Interviewer: What chemical problem does this site on YxiS, from Bacillales, pose for a binder?

Designer: It is a largely helical surface where aromatic and aliphatic side chains lie among charged and polar ones. A binder has to cover the greasy parts while leaving the polar groups with either a partner or access to water.

Interviewer: The target sequence is: MNERDEQVIKYYQEQEKEMILLFAQWCINHNLDPKAVYQEAYPMQPINTLLEEVLKDTIDANESDTINHELLLQVLQAFGNDDLAFVVAQYGKKTKK

The starting design, an 88-residue minibinder, is: SLEAEIEEMEAAIEFTKDLIEMFKIFKPMLKEYAKILKKGGSKDSLEWAKEVEQSIEKGKDLLEGTKELLAELKRELRRLRRRRRRRQ

How do the two meet?

Designer: Every structure and outcome here reflects a prediction of the interface, with no laboratory measurement behind it. Binder helix 1 makes most of the contacts, running from L19 against target V8 to K39, which forms a salt bridge with target D65. Helix 2 lies alongside and reaches target Y11 and R4. This is our initial working design, and each trial is compared with the working design of the moment.

Interviewer: The first trial is I36T, in binder helix 1. How does it fare?

Designer: It is a predicted loss. Binder I36 rests against target Q25 and I59, and with threonine the complex cannot be placed reliably. Threonine keeps the branched shape but is smaller and more polar, which probably suits the target's I59 less well.

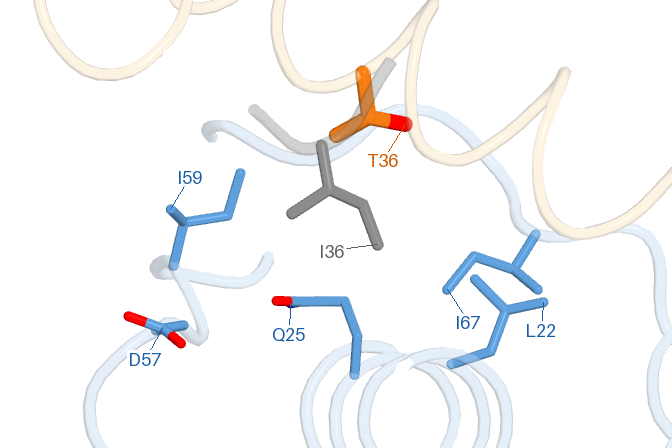
I36T laid onto the earlier design's pose near target Q25 and I59, with the old side chain gray, the new one orange and target residues blue. Only one of the repeated predictions is pictured each time, with dashes for its possible hydrogen bonds; the text counts only contacts that most of the models share.

Interviewer: What about F26D, in the same helix?

Designer: The calculation disfavors it. Binder F26 sits among target Y11, Q15 and F79, whereas the aspartate variant has no dependable binding geometry. A likely reason is the cost of stripping water from a charge in such aromatic surroundings.

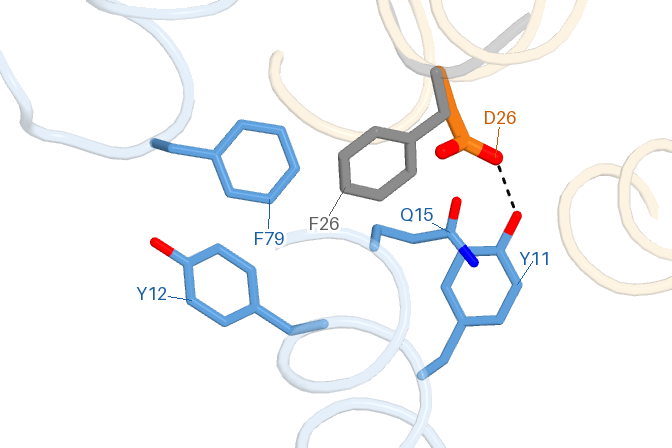
F26D with target Y11, Y12, Q15 and F79.

Interviewer: And M22F, one turn earlier?

Designer: That is inferior by the score. Binder M22 contacts target Y12 and A78, and with phenylalanine the docking becomes uncertain. A broad, rigid ring may not fit where a flexible chain does.

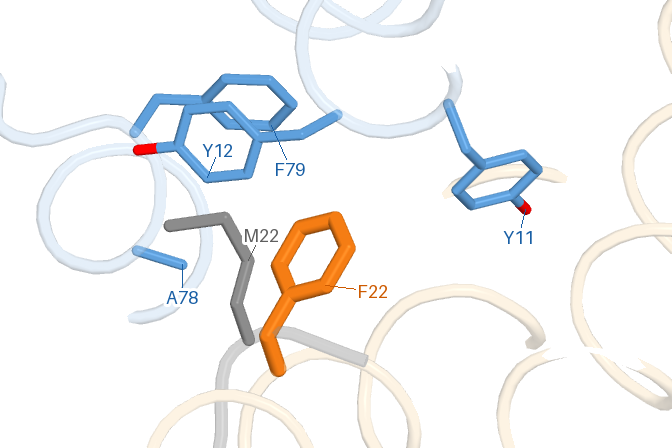
M22F beside target Y11, Y12, A78 and F79.

Interviewer: What does F26N do?

Designer: It comes out about level, so the working design keeps F26. Asparagine gives up the ring's contact with target F79, but stays against Y11 and hydrogen bonds to Y11 and Q15. Elsewhere, binder M22 reaches target Q15 and binder I25 and E32 reach target L71, while the backbone bond from binder G65 to target R4 disappears. The new interactions plausibly offset the lost ones.

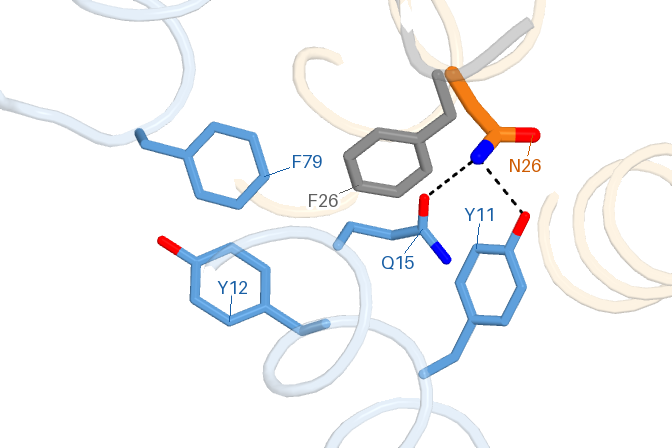
F26N among target Y11, Y12, Q15 and F79.

Interviewer: How does K35A, further along helix 1, turn out?

Designer: It is disfavored by the calculation. Binder K35 only grazes target D65, yet the alanine variant has no trustworthy placement. So faint a contact hardly explains the result, though losing a positive charge near an acidic loop may matter.

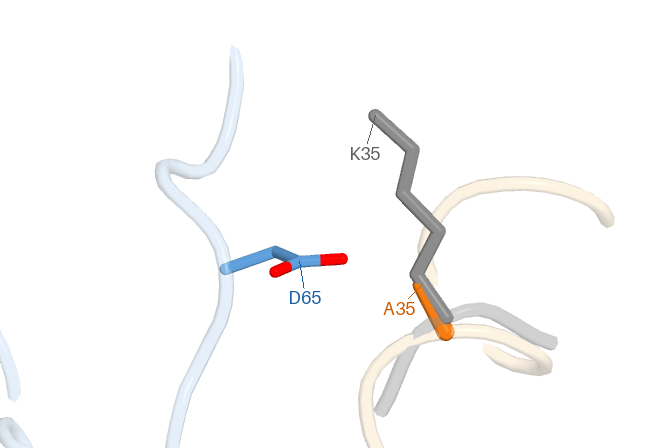
K35A with target D65.

Interviewer: Over on helix 2, what happens with L62S?

Designer: The prediction is a loss. Binder L62 lies against target Y11, and with serine the binding arrangement is unresolved. A small hydroxyl side chain presumably cannot cover the tyrosine ring as leucine does.

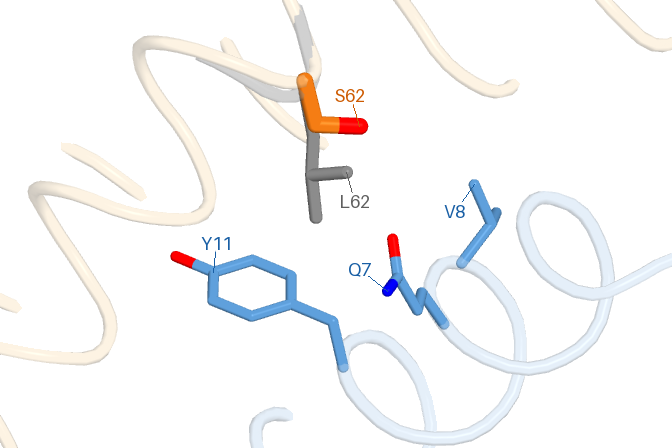
L62S laid onto the earlier design's pose, near target Q7, V8 and Y11.

Interviewer: And L62W at that position?

Designer: It too is inferior by the score. No reliable model emerges to show what replaces leucine's contact with target Y11. Taken with serine, this suggests a position suited to a medium-sized hydrophobic group, with tryptophan too bulky.

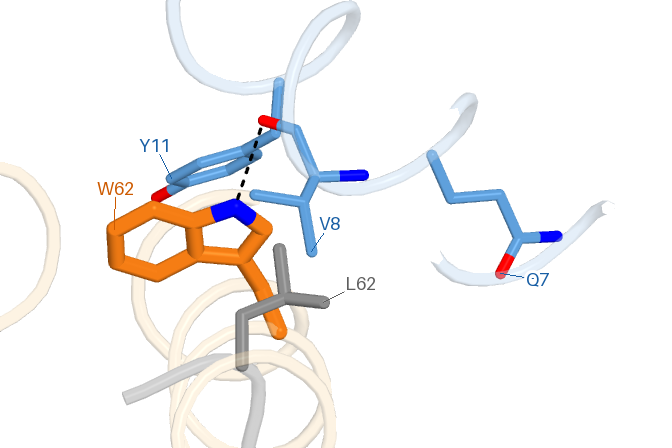
L62W beside target Q7, V8 and Y11.

Interviewer: What is the outcome for F26R?

Designer: A predicted loss. The ring that meets target Y11, Q15 and F79 is gone, and the binder's position becomes doubtful. Since aspartate also loses while neutral asparagine holds level, this spot seems to tolerate polarity more readily than charge of either sign.

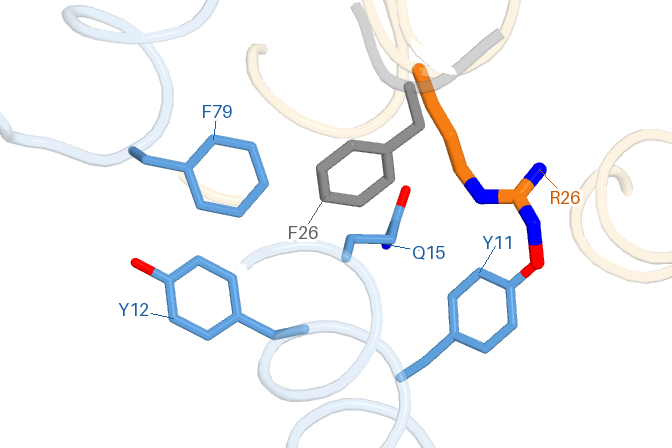
F26R with target Y11, Y12, Q15 and F79.

Interviewer: How about I36P?

Designer: The calculation disfavors it. Isoleucine's fit against target Q25 and I59 gives way to an unsettled complex. Proline lacks the backbone amide hydrogen that a helix uses, so it may distort helix 1 as well as removing hydrophobic reach.

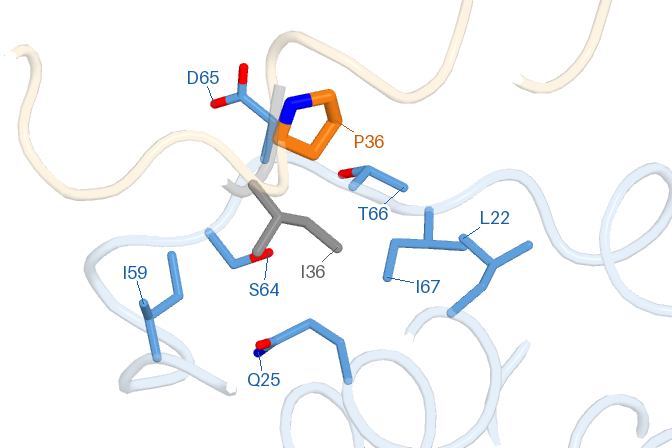
I36P near target L22, Q25, I59 and the loop from S64 to I67.

Interviewer: What does L69D, in helix 2, do?

Designer: It brings a large predicted gain and becomes the working design. Binder L69 merely brushes target R4, whereas aspartate lies against it and forms a salt bridge. That pairing probably outweighs repulsion from nearby target D5.

The interface also shifts. Binder F15 gains contact with target M1 and D5, and binder L19 with D5. Binder F26 leaves target Y11, binder E32 leaves target L22, and the backbone bond from binder G65 to target R4 is lost.

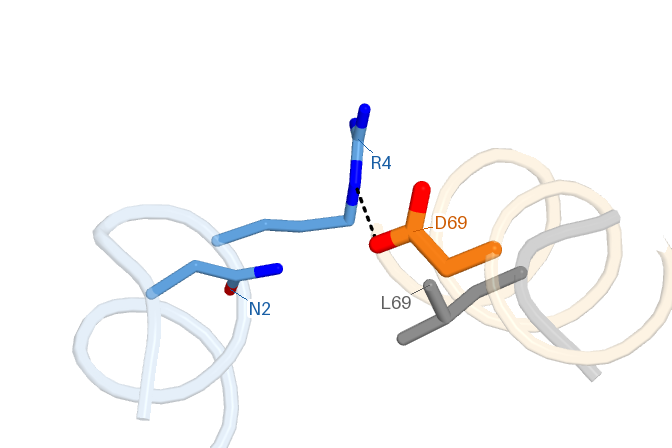
L69D with target N2 and R4, the old binder laid onto the new pose.

Interviewer: With D69 in place, how does F26L compare?

Designer: It is far inferior by the score. Binder F26 now nestles among target Y12, Q15, A78 and F79, and leucine trades A78 for Y11. Binder L19 and F23 lose their backbone hydrogen bonds to target Y12, and F23 also loses its packing there. New contacts, binder F23 with target V8 and binder G65 with target R4, apparently cannot make up for the disturbance around Y12.

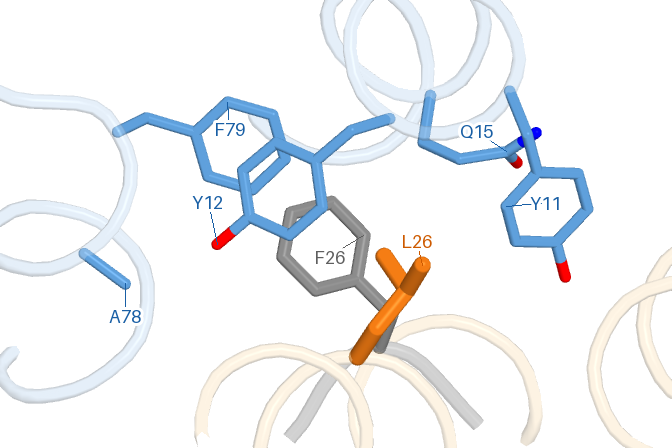
F26L among target Y11, Y12, Q15, A78 and F79.

Interviewer: And M22L?

Designer: The score is essentially unchanged, and M22 stays. Either side chain rests on target Y12. Given the earlier phenylalanine result, moderate size seems to matter more here than methionine's sulfur.

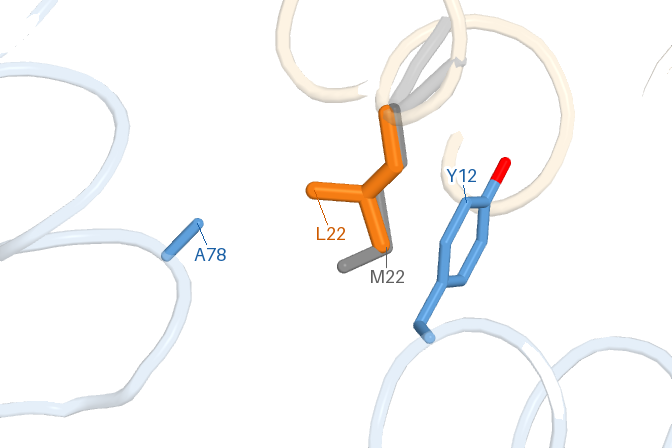
M22L beside target Y12 and A78.

Interviewer: What comes of L30I, in helix 1?

Designer: A large predicted loss. Binder L30 presses against target Q15 and E18, while isoleucine only skims those and Y11. Binder F26 also loses target Q15, and binder M29 loses target E18. Contacts appear elsewhere: binder M29 with target F79, binder I36 with target L21, and a salt bridge from binder K58 to target E14. Still, moving the branch closer to the backbone seems to spoil the central fit.

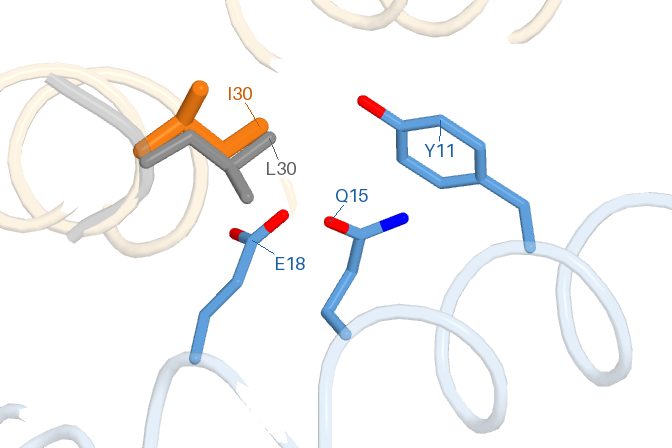
L30I with target Y11, Q15 and E18.

Interviewer: A turn further along, how does Y33V fare?

Designer: It is superior by the score and joins D69 in the working design. Binder Y33 contacts target E18 and L21, and valine keeps only E18. Binder L37 now meets target L21, binder K39 hydrogen bonds to the backbone of target E63, and binder S45 hydrogen bonds to target D57. My inference is that removing the bulky ring lets this end of the binder settle closer.

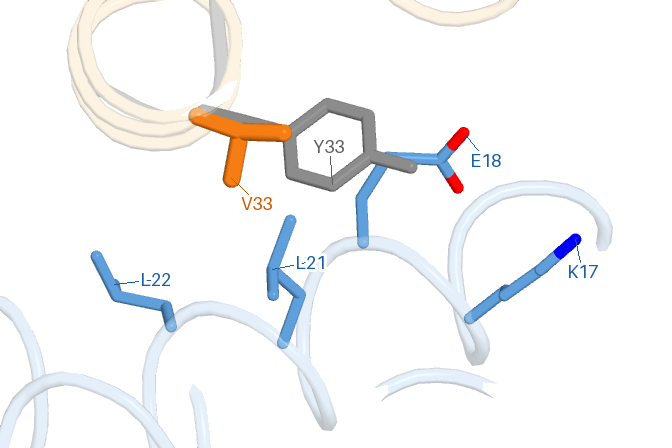
Y33V near target K17, E18, L21 and L22.

Interviewer: What does M22L do on this background?

Designer: Again the calculation has no clear preference, so methionine remains. Leucine preserves the contact with target Y12, suggesting that the two are interchangeable with either tyrosine or valine at binder position 33.

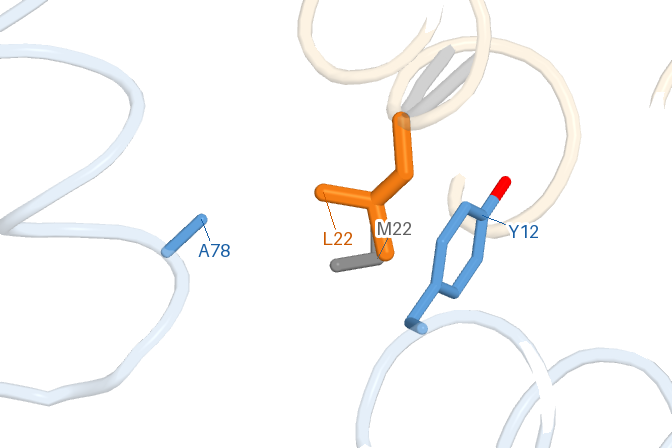
M22L with target Y12 and A78.

Interviewer: And F26M?

Designer: It roughly ties, and F26 is kept. Methionine holds on to target Y12 and F79 while letting go of Q15 and A78. Its flexible, unbranched chain may adapt where leucine's cannot, although those two trials start from different working designs.

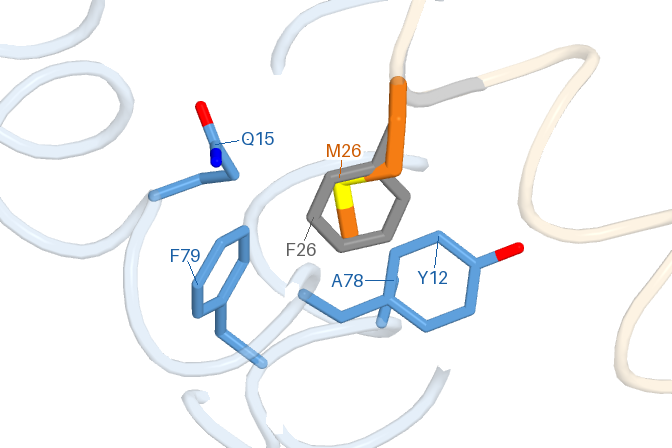
F26M among target Y12, Q15, A78 and F79.

Interviewer: How does V33A compare?

Designer: It is about even by the score, so V33 stays. Alanine still touches target E18, while binder M29 and E32 gain contact with target L22 and binder I36 with target L21. The neighbors may be making up for the smaller side chain.

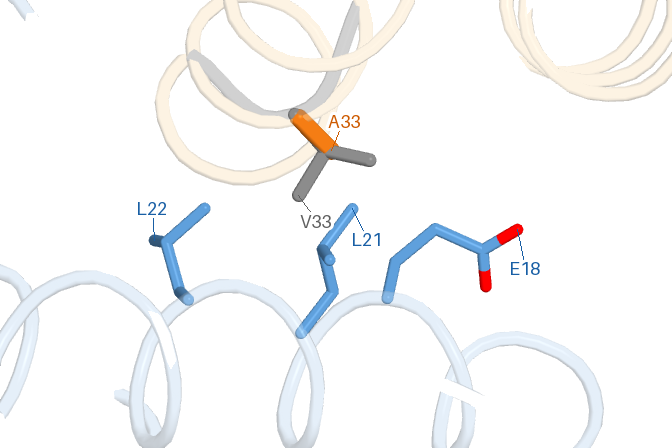
V33A beside target E18, L21 and L22.

Interviewer: What happens with L37F, in helix 1?

Designer: The calculation strongly disfavors it. Binder L37 meets target L21 and D57, and phenylalanine retains only L21. Binder F26 picks up target Y11 and binder E32 picks up target L22 and I67. Farther away, binder F15 loses target M1, binder L19 loses target D5, and binder F23 loses its backbone bond to target Y12. The larger ring may tilt the helix, loosening its opposite end.

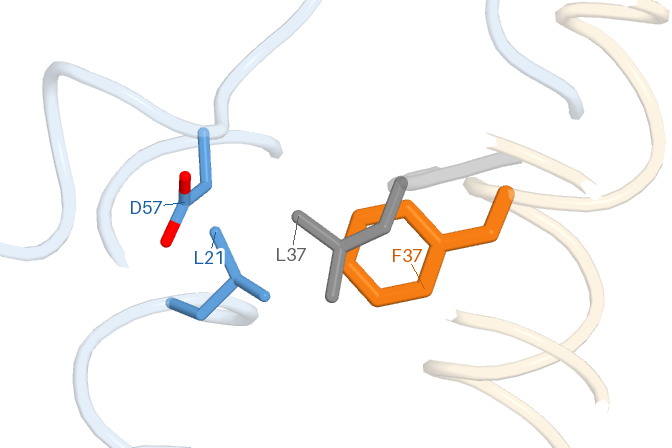
L37F with target L21 and D57.

Interviewer: And V33R?

Designer: That is a predicted loss. Where valine simply touches target E18, arginine adds a salt bridge to it and reaches L21. Binder M22 gains target A78 and F79, and binder F26 gains target Y11, but binder F15 parts from target M1 and D5, and binder L19 from D5. As with tyrosine, a large side chain here appears to compromise how the whole binder sits.

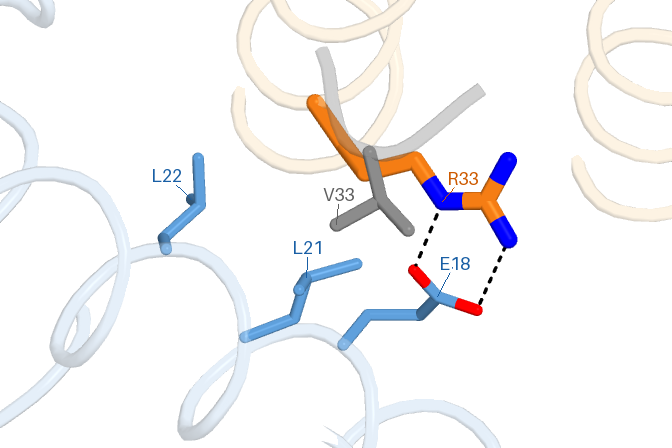
V33R near target E18, L21 and L22.

Interviewer: Which design ranks highest overall?

Designer: The one carrying L69D and Y33V. It is far superior to the start by the score, and its interface is predicted with confidence. Its sequence is: SLEAEIEEMEAAIEFTKDLIEMFKIFKPMLKEVAKILKKGGSKDSLEWAKEVEQSIEKGKDLLEGTKEDLAELKRELRRLRRRRRRRQ

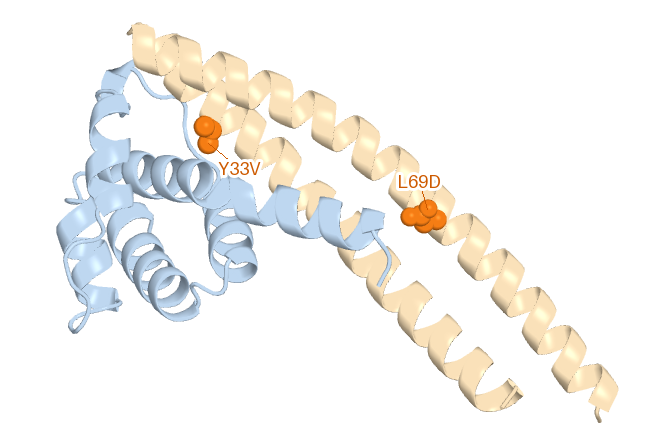
The whole final complex, with the target pale blue, the binder pale orange and the changed side chains, V33 and D69, as orange spheres.

Interviewer: So what does this target want from a binder?

Designer: The predictions favor a hydrophobic stripe along helix 1. Binder L19, M22, F23, F26, M29 and L30 cover the region around target V8, Y11, Y12, Q15 and F79, while binder I36 and L37 meet target I59 and L21. On helix 2, binder L62 covers target V8 and Y11, and binder W48, never varied, lies against target L21 and V54 and hydrogen bonds to E18.

At the edges they favor complementary charge, above all aspartate at binder position 69 facing target R4, along with lysine near target D65. Within the binder's contact face, they prefer a small residue such as valine or alanine at 33, leucine at 30, 37 and 62, and isoleucine at 36. Position 22 accepts methionine or leucine. Position 26 accepts phenylalanine or methionine, and asparagine on the starting background.

They disfavor charge or leucine at 26, isoleucine at 30, threonine or proline at 36, alanine at 35, serine at 62, and extra bulk at 22, 33, 37 or 62. Even a new salt bridge can accompany a predicted loss, so each side chain is best judged by its effect on the whole interface.